An arginine on one of the target's helices met two binder loops at once, pairing with an acidic side chain from CDR1 and lying against an aromatic ring from CDR2. That target was a NERD domain-containing protein from Actinomycetes, possibly just one domain of it, and the binder was a nanobody of 118 residues. Every structure and change in binding that follows was computed, and none was confirmed by measurement.

The target sequence: MGVRDRPDGKRSANGKSYDPERLFLPPDDDLAPNRPGETLRARLDASGAGRFGLAVARLLGRRPVEDVWRRALAAEQCVGAALEELTGGGWEVVHSVVLPGDAVIPHLLIGPGGVFGIAALPGRRARVHVGETLVRLSRERQPWPHVRQVRHDSARASLVLSRGCGFLVQVRPVLVFVGAESVEVAPALEDVRVLRDTEVAGLGATAGELHPQRADRVHTVARNRRVWLWA

The starting nanobody: QVQLVESGGGLVRPGGSLRLSCAASGSSSRIEDAGWYRQAPGKQRELVARIFGDGLPLYADSVKGRFTISRDNAKNAVYLQMNSLKPEDTAVYYCNANIDEPDFELYWGQGTQVTVSS

The two are predicted to dock like this:
Amino acid sequence: MGVRDRPDGKRSANGKSYDPERLFLPPDDDLAPNRPGETLRARLDASGAGRFGLAVARLLGRRPVEDVWRRALAAEQCVGAALEELTGGGWEVVHSVVLPGDAVIPHLLIGPGGVFGIAALPGRRARVHVGETLVRLSRERQPWPHVRQVRHDSARASLVLSRGCGFLVQVRPVLVFVGAESVEVAPALEDVRVLRDTEVAGLGATAGELHPQRADRVHTVARNRRVWLWA
Amino acid sequence: QVQLVESGGGLVRPGGSLRLSCAASGSSSRIEDAGWYRQAPGKQRELVARIFGDGLPLYADSVKGRFTISRDNAKNAVYLQMNSLKPEDTAVYYCNANIDEPDFELYWGQGTQVTVSS
């Protein structure tokens, strides 16, 4: 059945409210307190793989999925910390924005230079090639769809934030590699910004895209967990 | 396989008009939300206009008053009427659409060139 909840603040068909005009956010609905890597930290805690389980897996020569998550968490924490250095002066960051289908925008940076959807990735001391849709690391056989994913998630975020704000909001996709040996970007890739972790602070020097009132409105909408349920 | 096919681009003088079309082919599923992005050489892709499922249109400030986005649900298509074109509007224009299936699916067109030049 094609029933779709309306973006005009009316209640959904299942009785859950969506109301972007609420005067306050209950604590459980406010994303502003999220720490970098909040979702990945929760996954690690729920998995039950502590230091003992990880040590046993390493003894057996296995690489548990938790090692992958720990590397991803470290990358998100590194980039998140750099982004938090930008707060003030008109910039705000919202970490770990969960979208339907278990997708997550690790960092949403909002300020005078615009709105950025930022995915932090471990570079693993590899030579990284960033193509039009895929990322390849020199020591891995399988490419990763990180370009496609950040492009897609930023487009979803643009939709959600535009609805909630009542003016167009473009979320610009950014990939950040932490600890890569080198990063080579395909010349045809023109819509996704690719940075190394040492370049993240440069986003704070951008301006002229959002007036303070609009940036504040975007931040108010973006921190409301319920706004993202309809992405 | 859903494909978004843009058409209507071309060369036009400043002050002229063009109408872009974006139609979904290869699916019976309807366009739920759609928009137009544009990208000039050496610049980042920018969102120009979007029309939502209820027909609400939103525009970038740079095109407000000059561009009109509309939809035709029977043809499963979205249109961008571009009036009072300026050289700054020169770009490849891409359709982006969310298709109404059990999961939201976002699709991009291949782009259509618009050139505004004397």

Numbering ran sequentially along each chain, not by an antibody scheme. Our arginine was the target's R163, in a helical stretch with H152, A155, R156, L159 and S162. A loop followed, carrying G166 to Q170. The binder's CDRs covered much of this surface, while its framework reached the target's Q170, R172, E190, D191 and R214. Each variant was built on the running best and compared with it.

## Variant 1: position 58

We began with L to F at position 58, in the binder's CDR2. The leucine had rested against the target's S162, G166, F167 and L168, where helix gives way to loop.

According to the prediction, this variant bound the target far worse than the running best, still the starting design. No reliable complex emerged. Phenylalanine is hydrophobic too, but its broad, rigid ring may not have fitted the space.

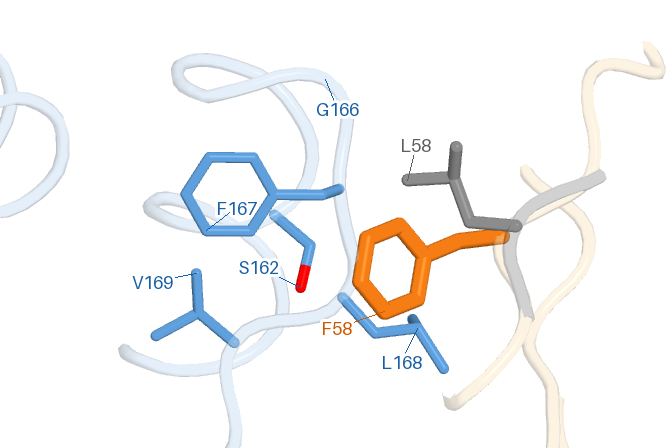
L to F at position 58, laid onto the earlier pose beside target S162 and G166 to V169, with the old side chain gray, the new one orange and the target's residues blue. Throughout, dashed lines are the polar contacts of just the one model drawn; the text counts only contacts that most of the models share.

## Variant 2: position 58

Next came L to S at position 58, replacing the same leucine at the junction of helix and loop.

The variant's predicted affinity decreased sharply, and its placement on the target was uncertain. Small, polar serine probably left a largely nonpolar patch uncovered. Together, the two swaps suggested that both size and shape mattered here, and leucine stayed.

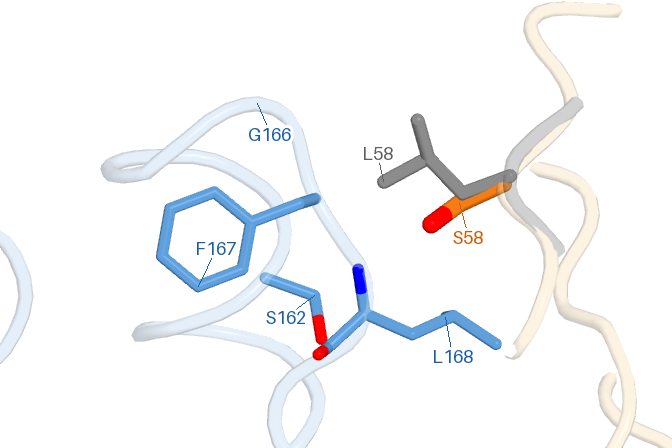
L to S at position 58, overlaid on the earlier pose with target S162, G166, F167 and L168.

## Variant 3: positions 32 and 33

Two CDR1 swaps came together, E to A at position 32 and D to Y at position 33. E32 had no consistent target contact, while D33 touched the target's L159 and formed a salt bridge with R163.

Bearing these swaps, the binder was predicted to bind far less strongly, with no dependable pose, and both were dropped. Losing the salt bridge or crowding the helix with a ring could have been responsible, but neither swap was tested alone.

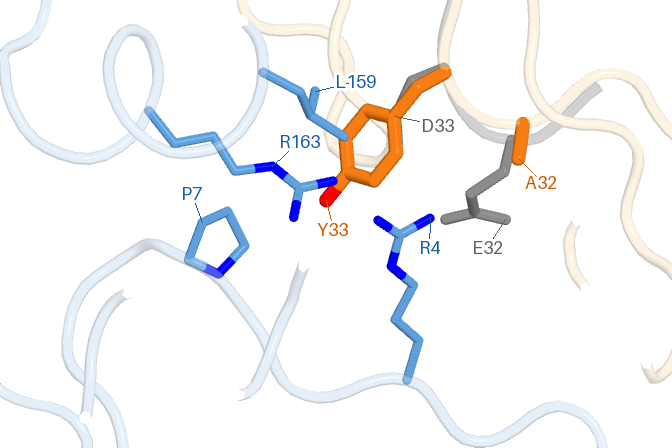
E to A at position 32 and D to Y at position 33, placed on the earlier pose with target R4, P7, L159 and R163.

## Variant 4: position 52

This swap was F to Y at position 52, in CDR2. The phenylalanine had lain across the target's L159, S162 and R163.

With tyrosine there, affinity was expected to fall steeply, and the model could not settle on a complex. The only addition was a hydroxyl, which perhaps lacked room or a hydrogen-bonding partner against the helix. Phenylalanine remained.

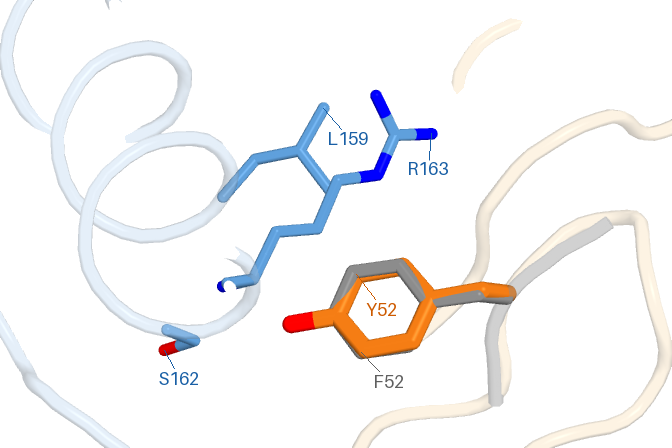
F to Y at position 52, superimposed on the earlier pose with target L159, S162 and R163.

## Variant 5: position 101

In CDR3 we had E to T at position 101. The glutamate had made no lasting contact with the target.

According to the prediction, this variant bound better, and it became the running best. The threonine made no lasting contact either, although the binder's framework Q44 now leaned against the target's R172. The contacts did not clearly explain the gain, which may have been an indirect effect on the loop.

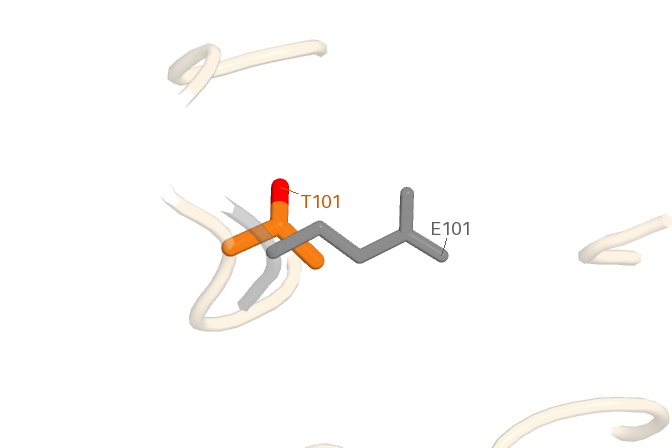
E to T at position 101, with no target residue near enough to be drawn.

## Variant 6: positions 54 and 105

Here D to N at position 54, in CDR2, accompanied E to D at position 105, in CDR3. D54 had no regular partner on the target, and E105 only grazed the target's H152.

Predicted affinity decreased greatly, and no trustworthy pose was found. One swap removed a charge and the other shortened a side chain, but such sparse contacts offered no explanation. Neither was kept.

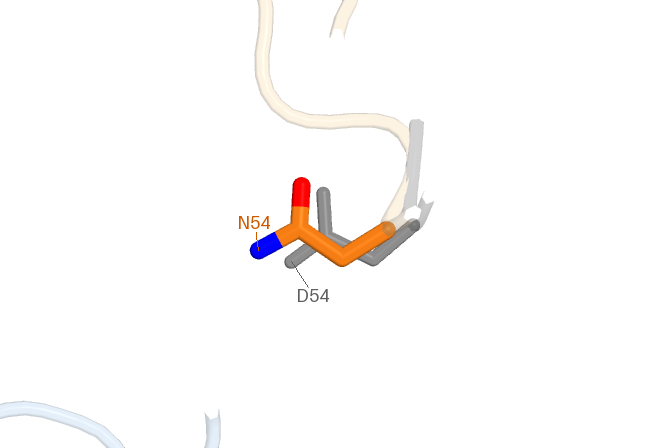
D to N at position 54, laid onto the earlier pose, with no target residue close enough to show.

## Variant 7: position 105

Then E to D at position 105 was tried alone, replacing the glutamate that brushed the target's H152.

Bearing this swap, the binder was computed to bind far less strongly, again without a convincing pose, so it was discarded. This swap was therefore enough for a large loss, leaving the effect of asparagine at 54 unknown. Aspartate holds its charge closer to the backbone and might have disturbed CDR3, though the faint contact could not account for the result.

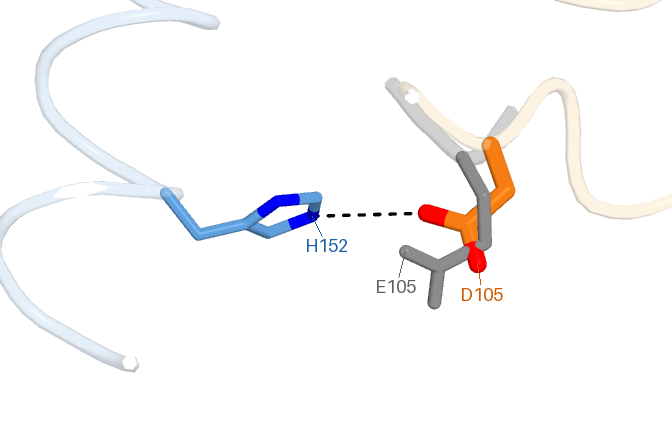
E to D at position 105, beside target H152.

## Variant 8: position 50

Back in CDR2, the swap was R to Y at position 50. The arginine had touched only the target's L159.

With this swap, affinity was expected to increase, and the variant became the running best. The tyrosine spread across the target's S158, L159, S162 and L168, linking helix and loop. A neutral ring plausibly suited these leucines and serines better than a positive charge did, especially on an arginine-rich face. The gain came even though the binder's Q44 lost its contact with R172 and its R45 sat near the target's like-charged R151.

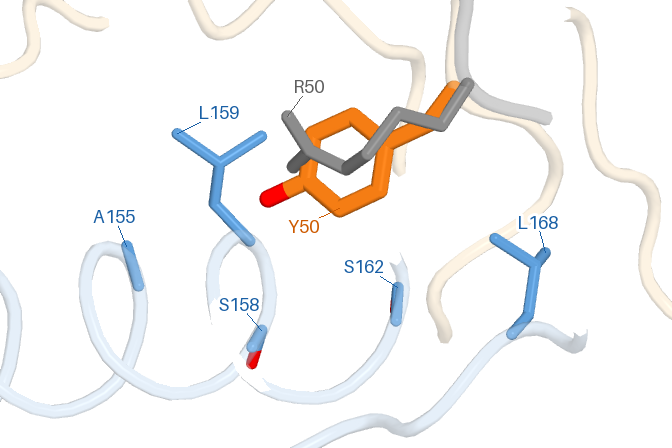
R to Y at position 50, with target A155, S158, L159, S162 and L168.

## Variant 9: positions 50 and 106

This variant combined Y to F at position 50 with L to R at position 106. Y50 covered the patch we just saw. L106, in CDR3, nestled against the target's H152, A155 and R156 and made a backbone hydrogen bond to H152.

According to the prediction, it bound far worse than the running best and was set aside. Both new side chains kept the same neighbours, but the hydrogen bond to H152 was gone. Placing an arginine beside the target's R156 may have been costly, though the missing tyrosine hydroxyl could also have mattered.

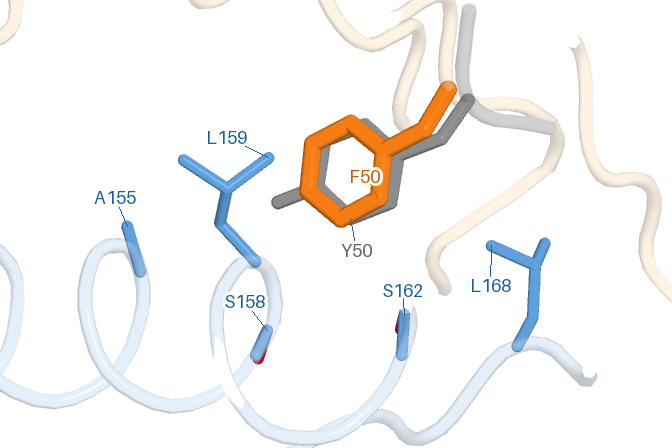
Y to F at position 50, with target A155, S158, L159, S162 and L168.

## Variant 10: positions 104 and 105

Two CDR3 neighbours changed, F to L at position 104 and E to K at position 105. F104 had skimmed the target's R156, and E105 by now had no persistent contact.

The computed affinity decreased steeply, with no credible complex, and the pair was dropped. Reversing a charge near a basic helix might have been unfavorable, or the loop might have needed its phenylalanine. This variant could not separate the two.

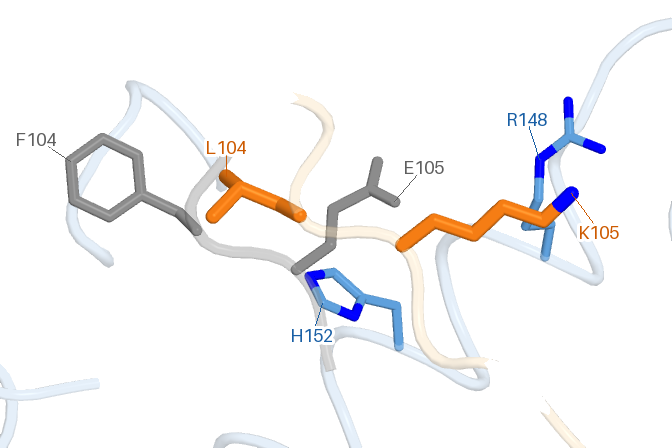
F to L at position 104 and E to K at position 105, near target R148 and H152.

## Variant 11: positions 58 and 105

Next, L to M at position 58 was paired with E to W at position 105. L58 still sat against the target's S162, G166, F167 and L168, while E105 had no stable partner.

Bearing both swaps, the binder was predicted to bind much less strongly, and the running best stood. Yet methionine kept the leucine's neighbours, and tryptophan added contacts with the target's R148 and H152. Touching more of the target was evidently not enough. Methionine's flexibility or the loss of glutamate may have contributed, but neither was isolated.

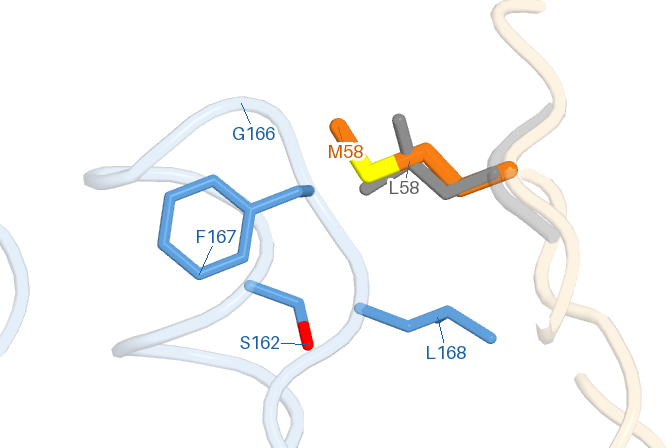
L to M at position 58, with target S162, G166, F167 and L168.

## Variant 12: position 106

This swap was L to F at position 106. The leucine had met the target's H152, A155 and R156, with its backbone hydrogen bond to H152.

With phenylalanine there, affinity was expected to stay about the same, so leucine was retained. The ring preserved those interactions and also reached the target's L159, while the binder's Q39 gained a hydrogen bond to E190. This spot apparently had room for a larger hydrophobic group without rewarding it.

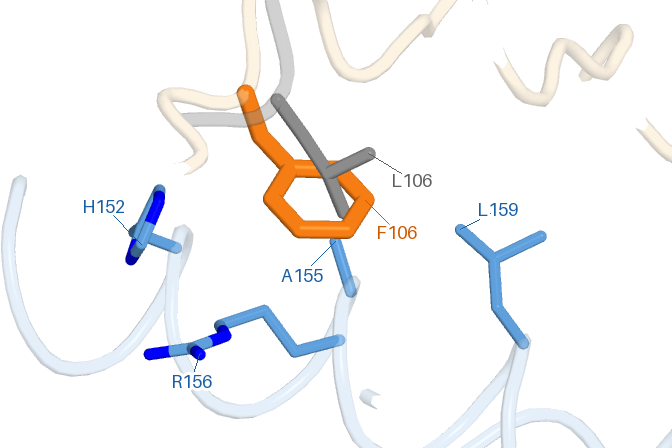
L to F at position 106, with target H152, A155, R156 and L159.

## Variant 13: positions 32 and 59

Here E to D at position 32, in CDR1, came with Y to L at position 59, in CDR2. E32 had no sustained contact, and Y59 only brushed the target's L168.

According to the prediction, this variant bound better, and it became the running best. D32 lightly touched the target's R6, and L59 remained at the edge of L168. Elsewhere, the binder's Q39 gained a hydrogen bond to E190, and its L56 settled against R163. The pair may have helped by adjusting neighbouring residues, but neither swap could be credited alone.

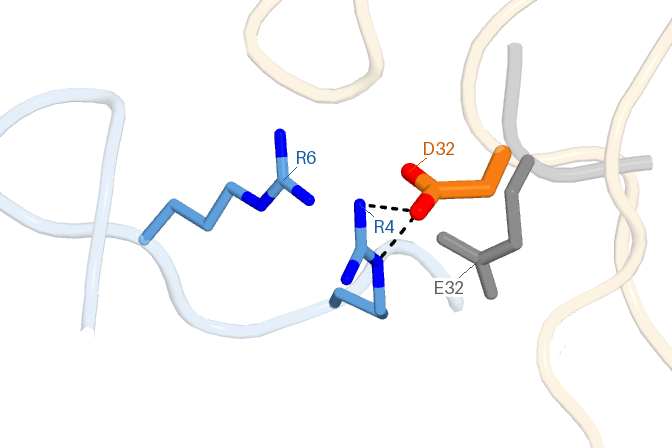
E to D at position 32, near target R4 and R6.

## Variant 14: positions 54 and 56

Within CDR2, D to S at position 54 joined L to V at position 56. In the running best, both old residues engaged the target's R163, D54 through a salt bridge and L56 through side-chain packing.

Predicted affinity decreased markedly, no pose could be trusted, and neither swap was carried forward. Serine lacks the charge and valine has less reach, so the pair probably loosened the hold on R163, in unknown shares.

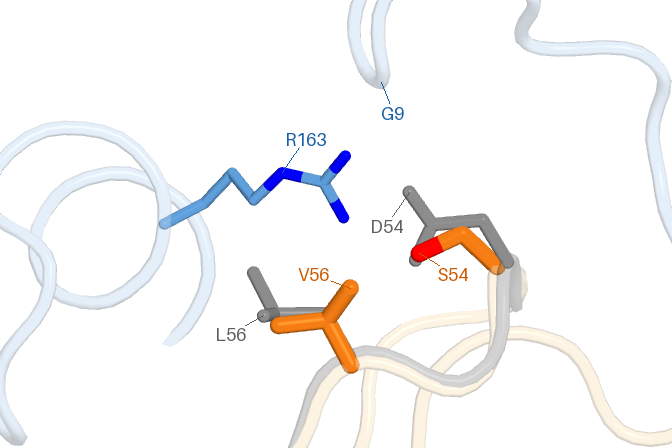
D to S at position 54 and L to V at position 56, overlaid on the earlier pose with target G9 and R163.

## Variant 15: position 52

We returned to F52, now lying against the target's S162 and R163, with F to A at position 52.

Bearing this swap, the binder was predicted to bind less strongly, and phenylalanine stayed. Alanine only just reached R163. The binder's Y50 picked up contact with R163, and its W108 with A155. However, D33 lost the target's L159, Q39 lost its hydrogen bond to E190, and R45 lost its backbone bond to R172. The ring probably filled a space that alanine left open and tyrosine fitted poorly.

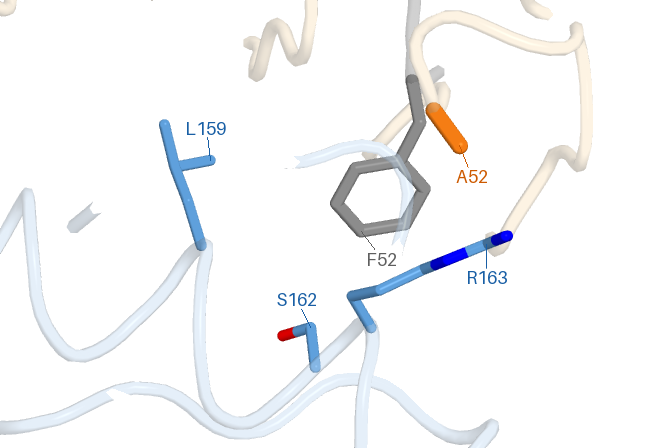
F to A at position 52, with target L159, S162 and R163.

## What this target wanted

The overall best was variant 13, with a confidently modelled interface and far better predicted binding than the start. It carried E to D at position 32, R to Y at position 50, Y to L at position 59 and E to T at position 101.

Its sequence: QVQLVESGGGLVRPGGSLRLSCAASGSSSRIDDAGWYRQAPGKQRELVAYIFGDGLPLLADSVKGRFTISRDNAKNAVYLQMNSLKPEDTAVYYCNANIDTPDFELYWGQGTQVTVSS

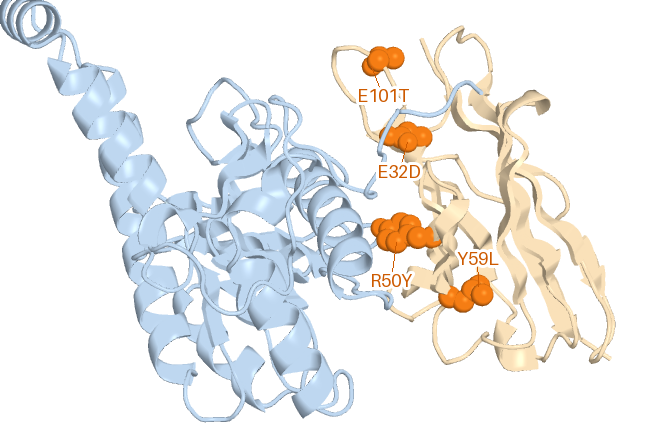
The whole final complex, with the target pale blue, the binder pale orange and the side chains that differ from the start as orange spheres.

The predictions favored a closely fitted, largely hydrophobic CDR2 over the target's helix and adjoining loop. That meant tyrosine at 50 across S158, L159, S162 and L168, phenylalanine at 52 against S162 and R163, and leucine at 58 where the helix ended. Around R163, they favored keeping the acidic D54 and nonpolar L56, which were tested for that role only as a pair. At 106, either leucine or phenylalanine suited the patch of H152, A155 and R156.

The binder's D33 remained against L159, and the framework supplied contacts that were never varied. Its R45 and L47 made backbone hydrogen bonds to the target's Q170, Q39 and Q44 bonded to E190 and R172 respectively, and D61 paired with R214.

The predictions disfavored a ring or a small polar residue at 58, and either adding a hydroxyl or removing the ring at 52. Every variant that replaced E105 fared poorly, despite its scant contact, although only aspartate was tested alone. Both variants that put a positive charge into CDR3 also lost predicted affinity, each alongside another swap, so the results favored caution with basic side chains near this arginine-rich helix.